The binder covers a patch of strands, loops and a short stretch of helix on its target, the probable chemoreceptor glutamine deamidase CheD from Malikia. This surface mixes hydrophobic side chains with exposed backbone and several positive charges. The 71-residue minibinder meets it mainly with three strands.

Target: MRYHSLMMGQIYAAADPCTISTVLGSCVAVCLWDQGREVGGVNHFMLPRWDGNGLPSPRFGNIAIPKLIEAVVAAGGRRTHLVAKVFGGGNVLGQGEPPLRFNVGFRNADYALQALALEEIPVVAQRIKPDHGTKIAFETSSGEVILRVLRRMERDPGRP

Starting binder: SKTYLGWQLWLDEEDGKYRLYADIILVTVDDDGNIQFFIEQFSAPVEEKDIDKKADEFLKEALKKFEKLLQ

Here is the predicted structure of the unmutated complex.
Amino acid sequence: MRYHSLMMGQIYAAADPCTISTVLGSCVAVCLWDQGREVGGVNHFMLPRWDGNGLPSPRFGNIAIPKLIEAVVAAGGRRTHLVAKVFGGGNVLGQGEPPLRFNVGFRNADYALQALALEEIPVVAQRIKPDHGTKIAFETSSGEVILRVLRRMERDPGRP
Amino acid sequence: SKTYLGWQLWLDEEDGKYRLYADIILVTVDDDGNIQFFIEQFSAPVEEKDIDKKADEFLKEALKKFEKLLQ
């Protein structure tokens, strides 16, 4: 079984069976899968939208989600048969610090659900907005996602 | 303008070996109220005694990258 470790801002889709894993704090992963073709892929985006400044990249949800769809279709998936699973979007900023609107994790999670709804891709599972780190492993042949909770360290390194 | 820095550390253990993960976020708010987010993730294998040192290395690297992006 092939194993691919996906880094933030990356996309990976595979025609052959593989396991794709990634670790999420405030970032979100979308897993797309076509059951009949047994192909799928995963992205790992960090911010909801590219605002037009700098280079567009899959670090932004509005780039990453369409490109993931394209990648899974290029791997043999059928656009109209895709289903999604969504993970991550945890709160990294402490309570009582910046206003809640600065919670980029929640923004990423909400954006992913919104974007997938607009693409008419059903979300069949989600584990979002946790208070912990999340490690996922997606098996492209089965569409299964194995989730492990990564517990927060009790340390607070403070300000620089 | 205002700047906020947040980060969290996560420890993953497999077969008695540790891997440290860091998720580090800088939030800037300009004088017009526009918000920008800068995010870096790091991970590395680590021995328990070296966790603080490795975490400091991640923070320093994140701040270096954020400084470049703000220029």

All structures and binding changes here come from a model's assessment of each interface, not from measurement. Every mutation is made in the best design so far and judged against it; the partners it touches belong to the target.

## Mutant 1: position 37

The binder's Phe37, on its third strand, rests against the target's Leu47, Phe102, Val104 and Arg107. Would you expect phenylalanine 37 to methionine to destabilise the complex?

Prediction: Yes, the complex is likely destabilised. Methionine loses Leu47, suggesting that a ring fills this hydrophobic patch better.

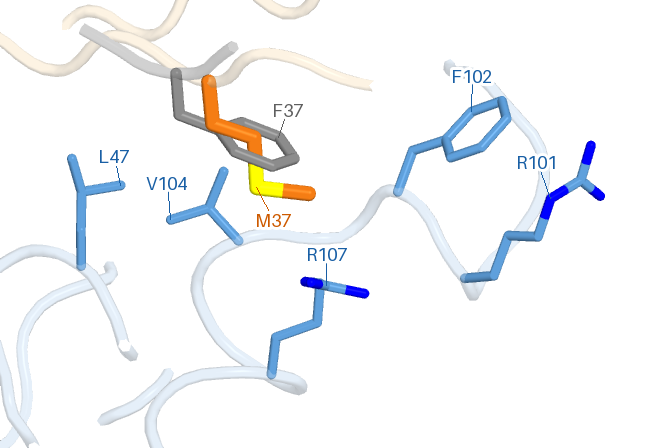
Phenylalanine 37 to methionine near Leu47 and Phe102, with the old side chain gray, the new one orange and target residues blue. Dashes in these pictures mark polar contacts in a single prediction; the text goes by what most predictions agree on, which may be fewer bonds.

## Mutant 2: positions 21 and 41

The binder's second-strand Tyr21 touches Val23 and Leu150, and its third-strand Gln41 touches Met8. Does tyrosine 21 to tryptophan, with glutamine 41 to methionine, help or hurt?

Prediction: It helps, and both are carried forward. Tryptophan keeps only Val23, while methionine adds Leu24. Extra hydrophobic contact may be responsible, but neither mutation can be credited alone.

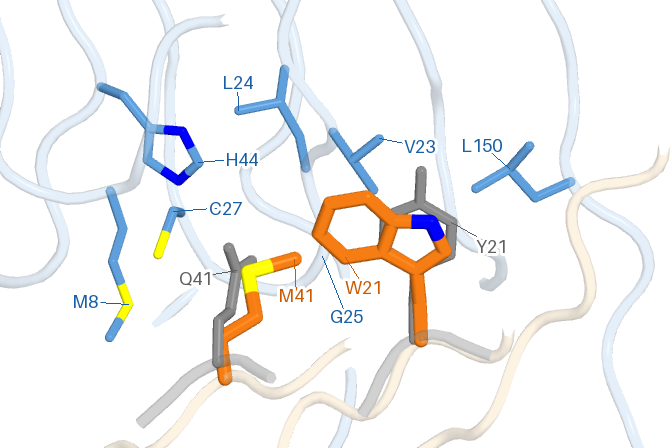
Tyrosine 21 to tryptophan and glutamine 41 to methionine, near Met8, Val23 and Leu24.

## Mutant 3: position 39

The binder's Ile39, on the third strand, nestles against Met46, Leu47 and Val104. Is isoleucine 39 to lysine beneficial, detrimental or neutral?

Prediction: Strongly detrimental. The mutant cannot be placed reliably on the target, so its contacts are unknown. Burying a charge among hydrophobic neighbours is probably costly.

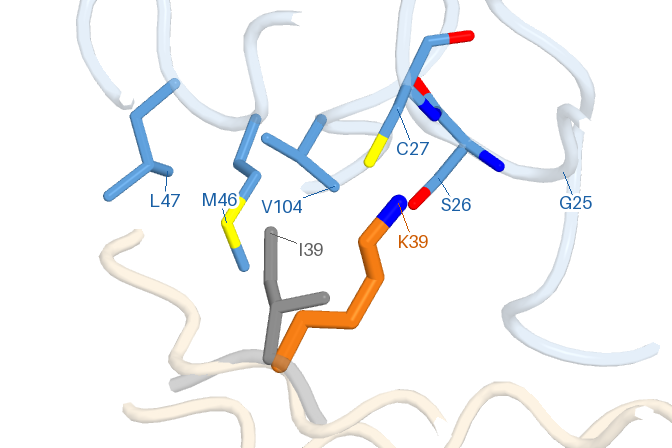
Isoleucine 39 to lysine, overlaid on the earlier design's pose, near Met46, Leu47 and Val104.

## Mutant 4: positions 12 and 39

The binder's first-strand Asp12 forms salt bridges with Lys135 and Arg148, while Ile39 sits in its hydrophobic cluster. Briefly, what does aspartate 12 to glycine, with isoleucine 39 to methionine, do to binding?

Prediction: It impairs it severely. Glycine makes no lasting contact, whereas methionine keeps isoleucine's partners. The lost salt bridges are a plausible cause, though methionine may also fit poorly.

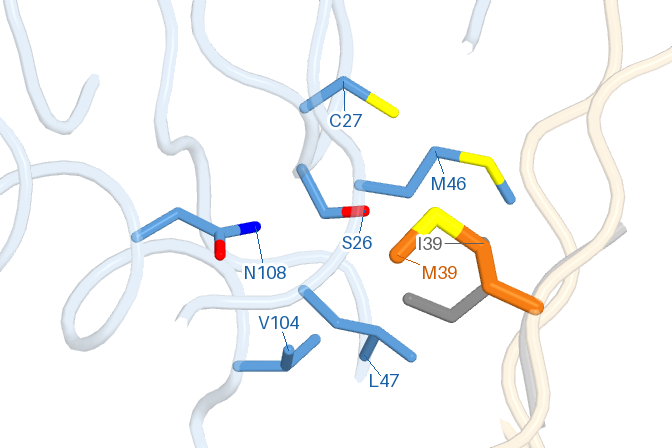
Isoleucine 39 to methionine, near Met46, Leu47 and Val104.

## Mutant 5: positions 35 and 37

On the binder's third strand, Ile35 touches Arg101 and Phe102, close to Phe37's patch. Should we prioritize isoleucine 35 to alanine with phenylalanine 37 to tyrosine?

Prediction: No particular reason; binding is about unchanged, and neither is kept. Contacts with Arg101 and Arg107 disappear, but tyrosine holds Leu47, Phe102 and Val104, which may matter more.

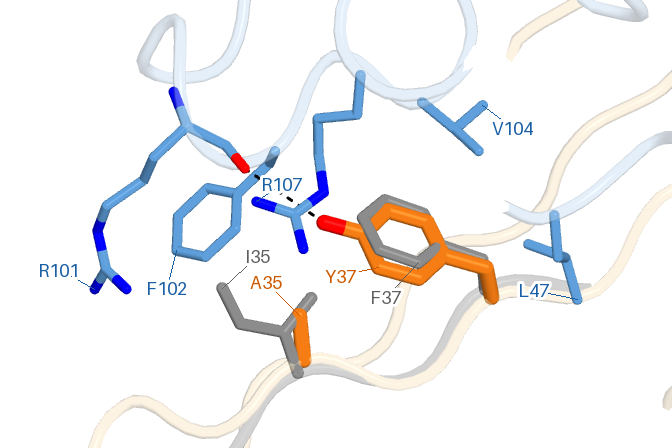
Isoleucine 35 to alanine and phenylalanine 37 to tyrosine, near Leu47, Arg101 and Phe102.

## Mutant 6: position 10

The binder's first-strand Trp10 spreads over Val23, Gly25, His132, Gly133, Leu150 and Arg152. How would you characterise binding after tryptophan 10 to asparagine?

Prediction: Essentially unchanged, so tryptophan stays. Asparagine touches only Gly133 and Leu150, but its hydrogen bond to the Gly133 backbone may make up for the lost surface.

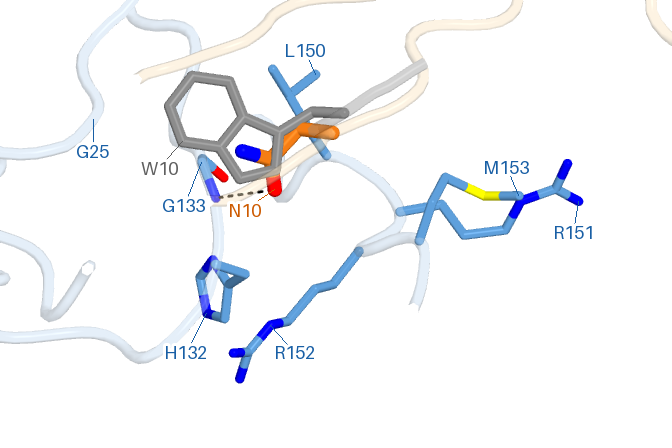
Tryptophan 10 to asparagine, near Gly133 and Leu150.

## Mutant 7: position 11

The binder's first-strand Leu11 pairs its backbone with Arg151 and leans on Met153. Would you expect leucine 11 to lysine to destabilise the complex?

Prediction: Yes, it is likely destabilised a great deal. Both contacts survive, although the binder's Tyr4, Trp7 and Gln8 each lose one. Perhaps a positive charge is unwelcome beside this arginine-rich stretch.

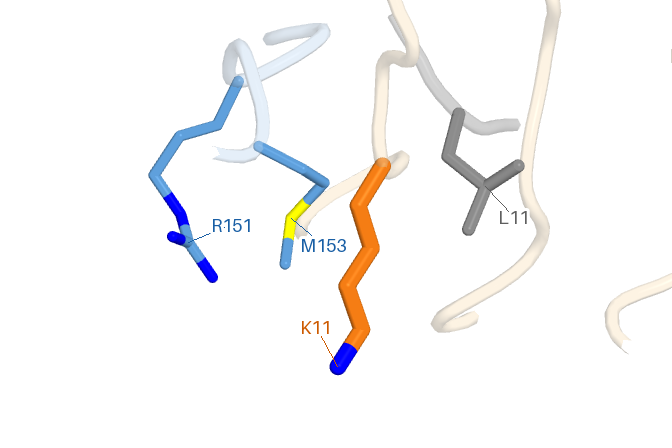
Leucine 11 to lysine, near Arg151 and Met153.

## Mutant 8: position 10

We return to the binder's Trp10 and its broad footprint around Gly133. Does tryptophan 10 to phenylalanine help or hurt?

Prediction: It hurts. The smaller ring reaches only Gly25, Gly133 and Leu150. It seems to give up tryptophan's coverage without gaining asparagine's hydrogen bond.

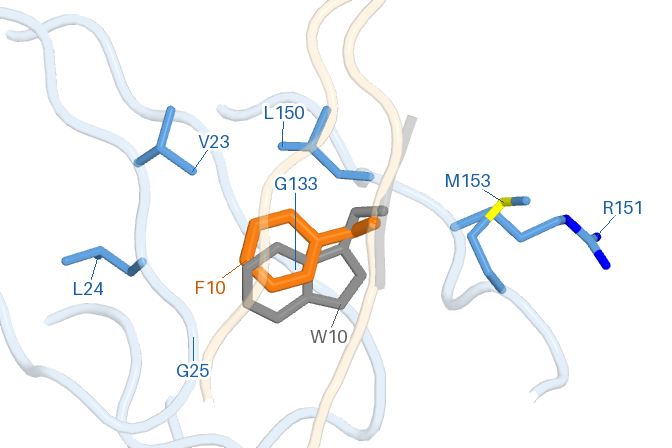
Tryptophan 10 to phenylalanine, near Gly25, Gly133 and Leu150.

## Mutant 9: position 39

The binder's Ile39 still contacts Met46, Leu47 and Val104. Which label suits isoleucine 39 to tryptophan: beneficial, detrimental or neutral?

Prediction: Highly detrimental. Tryptophan keeps Met46, reaches Met8 and Cys27, and hydrogen-bonds to Ser26, but abandons Leu47 and Val104. It is probably too bulky for isoleucine's niche.

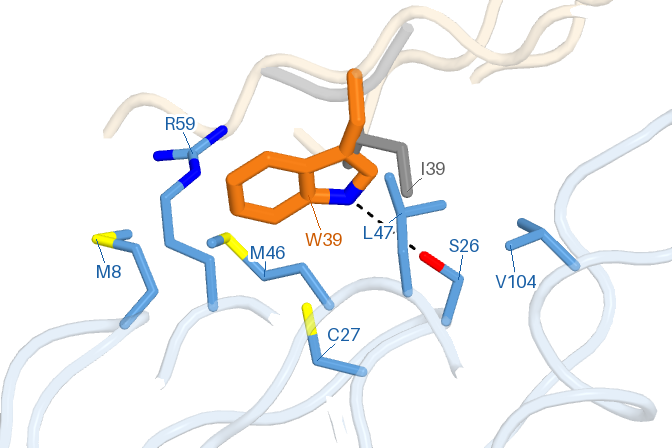
Isoleucine 39 to tryptophan, near Met8, Ser26, Cys27 and Met46.

## Mutant 10: position 23

The binder's second-strand Asp23 touches Val92 and hydrogen-bonds to both the backbone and side chain of Ser26. In short, what does aspartate 23 to asparagine do to binding?

Prediction: It improves it, and asparagine is carried forward. The same contacts remain. A neutral amide may make these bonds while being easier to strip of water than a carboxylate.

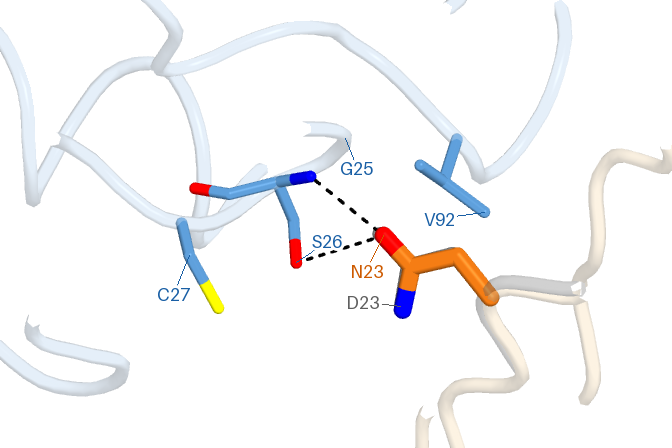
Aspartate 23 to asparagine, near Ser26 and Val92.

## Mutant 11: position 9

The binder's first-strand Leu9 pairs its backbone with Met153 and touches Met153 and Arg155. Should we prioritize leucine 9 to valine?

Prediction: Yes; binding rises, and valine joins the best design so far. Its partners are unchanged, but the binder's Trp7, Leu11 and Asp12 gain contacts with Asp156, Arg151 and Lys135, respectively. Valine's preference for strands may help seat this whole edge.

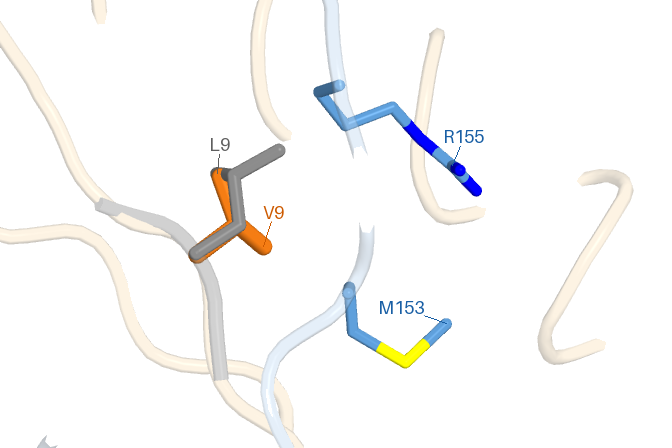
Leucine 9 to valine, near Met153 and Arg155.

## Mutant 12: positions 9 and 21

The binder's Val9 lies against Met153 and Arg155, and its Trp21 against Val23. How would you describe binding after valine 9 to leucine with tryptophan 21 to tyrosine?

Prediction: Impaired. Tyrosine regains Leu150, but the three neighbouring contacts that arrived with valine vanish. Leucine's return could explain this, leaving tyrosine's share uncertain.

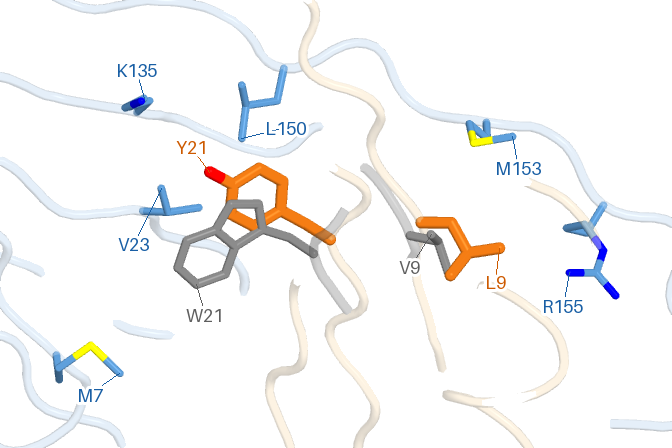
Valine 9 to leucine and tryptophan 21 to tyrosine, near Val23, Leu150 and Met153.

## Mutant 13: position 6

The binder's first-strand Gly6 only grazes Val92 and Leu93. Would you expect glycine 6 to tyrosine to destabilise the complex?

Prediction: No, stability likely stays about the same, and glycine remains. Tyrosine reaches Leu93, Pro98 and Phe102, but the binder's Trp7 loses Asp156 and Pro157. Gains and losses may cancel.

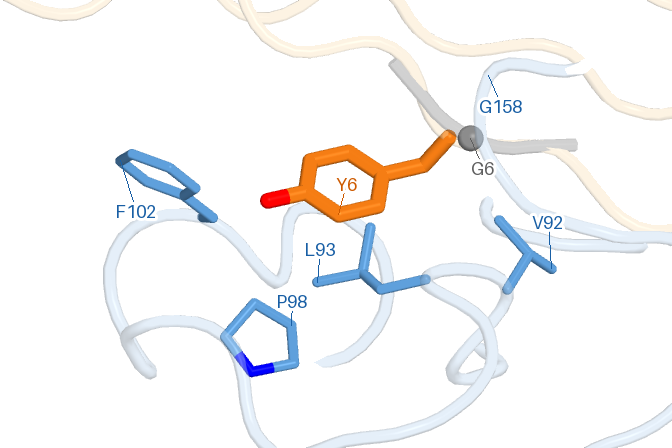
Glycine 6 to tyrosine, near Leu93, Pro98 and Phe102.

## Mutant 14: positions 9 and 21

Again the binder's Val9 touches Met153 and Arg155, and Trp21 touches Val23. Does valine 9 to leucine, with tryptophan 21 to phenylalanine, help or hurt?

Prediction: It hurts. Phenylalanine adds Leu150, while leucine loses Arg155 and neighbouring strand contacts disappear. Leucine is again a suspect, though the ring's effect is not isolated.

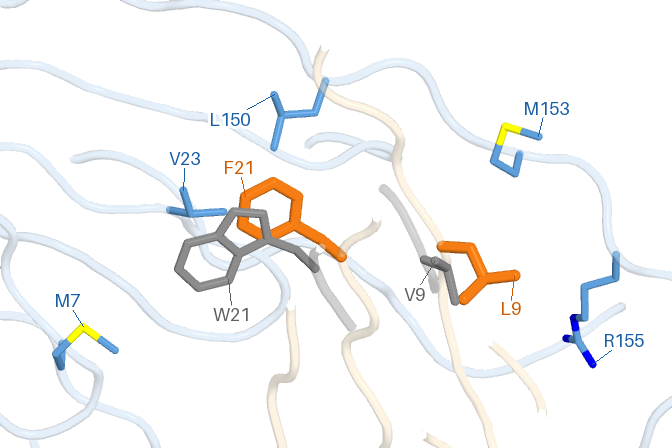
Valine 9 to leucine and tryptophan 21 to phenylalanine, near Val23, Leu150 and Met153.

## Mutant 15: position 56

Asp56, in the binder's helix, forms a salt bridge with Arg155. Would you call aspartate 56 to threonine beneficial, detrimental or neutral?

Prediction: Detrimental. Threonine finds no consistent partner, and first-strand contacts thin out. The charge pair may help secure the target's terminal loop.

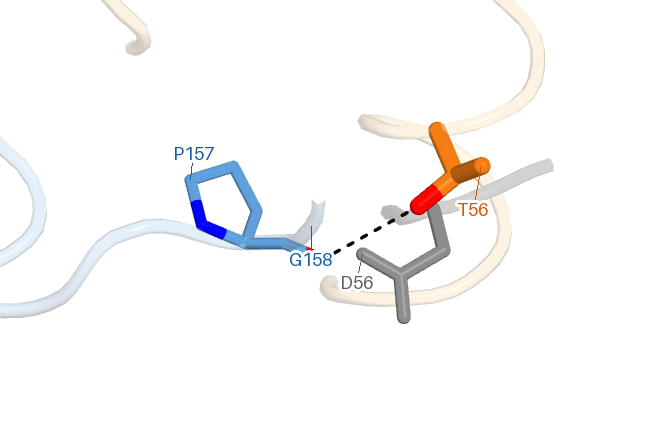
Aspartate 56 to threonine, with the old binder overlaid on the new pose, near Pro157 and Gly158.

## Mutant 16: position 8

The binder's first-strand Gln8 hydrogen-bonds to the backbones of Asn91 and Asp131 and touches Val92 and Arg152. Briefly, how does glutamine 8 to tyrosine affect binding?

Prediction: It impairs it greatly. Tyrosine adds His132 and keeps the Asp131 bond, but loses the one to Asn91. Glutamine's slender amide seems better suited to bridging the two loops.

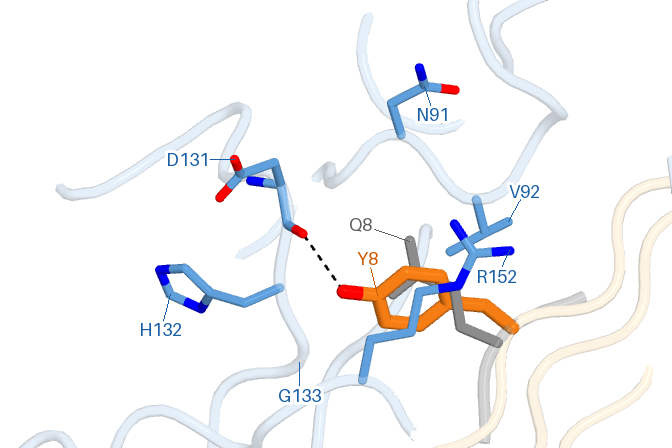
Glutamine 8 to tyrosine, near Asn91, Asp131 and His132.

## Mutant 17: position 4

Tyr4, early in the binder's first strand, lies against Phe102. Should we prioritize tyrosine 4 to lysine?

Prediction: No, deprioritize it; binding falls. Lysine touches Leu93 instead, probably a poor substitute for contact between two aromatic rings.

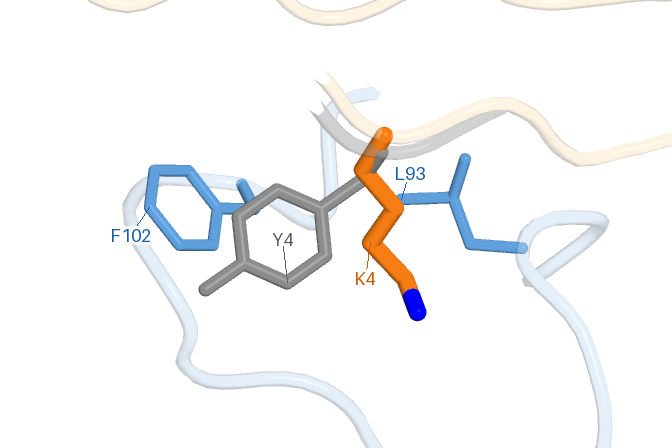
Tyrosine 4 to lysine, near Leu93 and Phe102.

## Mutant 18: positions 13 and 39

The binder's first-strand Glu13 makes a backbone hydrogen bond to Arg148, and Ile39 contacts Met46, Leu47 and Val104. How would you characterise binding after glutamate 13 to histidine with isoleucine 39 to leucine?

Prediction: Impaired. Histidine only brushes Arg148, and leucine misses Val104. Either loss could be responsible.

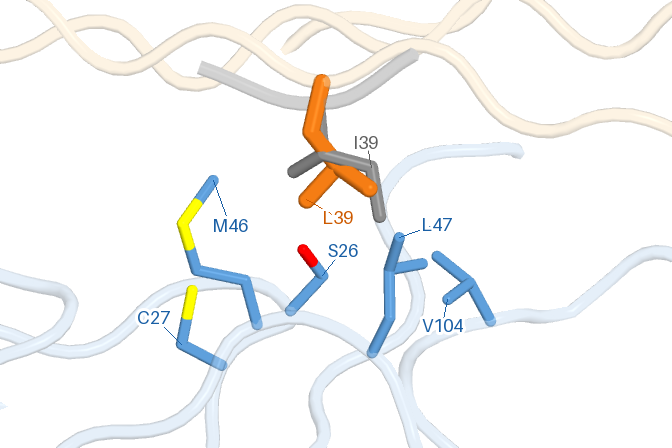
Isoleucine 39 to leucine, near Met46, Leu47 and Val104.

## Mutant 19: position 14

The binder's first-strand Glu14 forms a salt bridge with Lys135. Would you expect glutamate 14 to glutamine to destabilise the complex?

Prediction: No, stability is likely much the same, so glutamate stays. Glutamine hydrogen-bonds to Lys135, which appears to suffice.

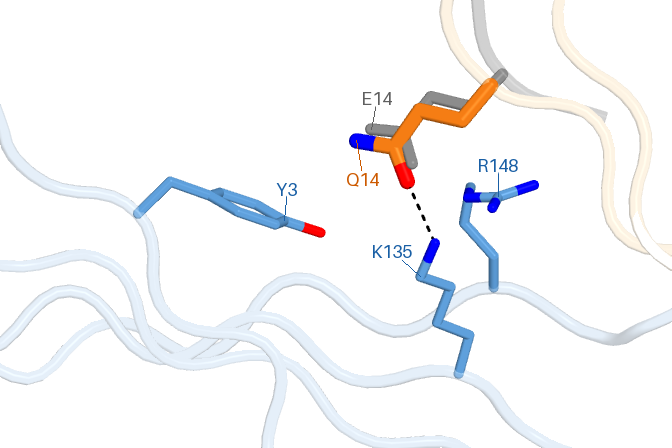
Glutamate 14 to glutamine, near Lys135 and Arg148.

## What the target wants

The best design overall is mutant 11, predicted to bind far better than the start, with a confidently modelled interface. It carries leucine 9 to valine, tyrosine 21 to tryptophan, aspartate 23 to asparagine and glutamine 41 to methionine.

Final binder: SKTYLGWQVWLDEEDGKYRLWANIILVTVDDDGNIQFFIEMFSAPVEEKDIDKKADEFLKEALKKFEKLLQ

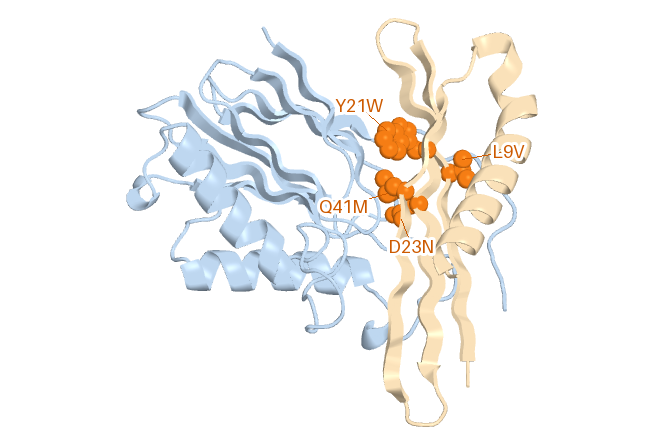
The final complex, with the target pale blue, the binder pale orange and side chains that differ from the start as orange spheres.

The predictions favor a first strand paired with the target's Arg151 and Met153, carrying valine at binder position 9 and leucine at 11. They favor amides at 8 and 23 for hydrogen bonding, and tryptophan or asparagine over phenylalanine at 10. The hydrophobic surface from the target's Met46 and Leu47 to Phe102 and Val104 suits isoleucine at binder position 39 and aromatic rings at 4 and 37. Tryptophan 21 and methionine 41 are supported as a pair.

Aspartate is favored at 56, facing the target's Arg155, and probably at 12, facing Lys135 and Arg148, while the charge at 14 looks dispensable. Above all, the predictions argue against lysine at 11 or 39, tyrosine at 8 and tryptophan at 39.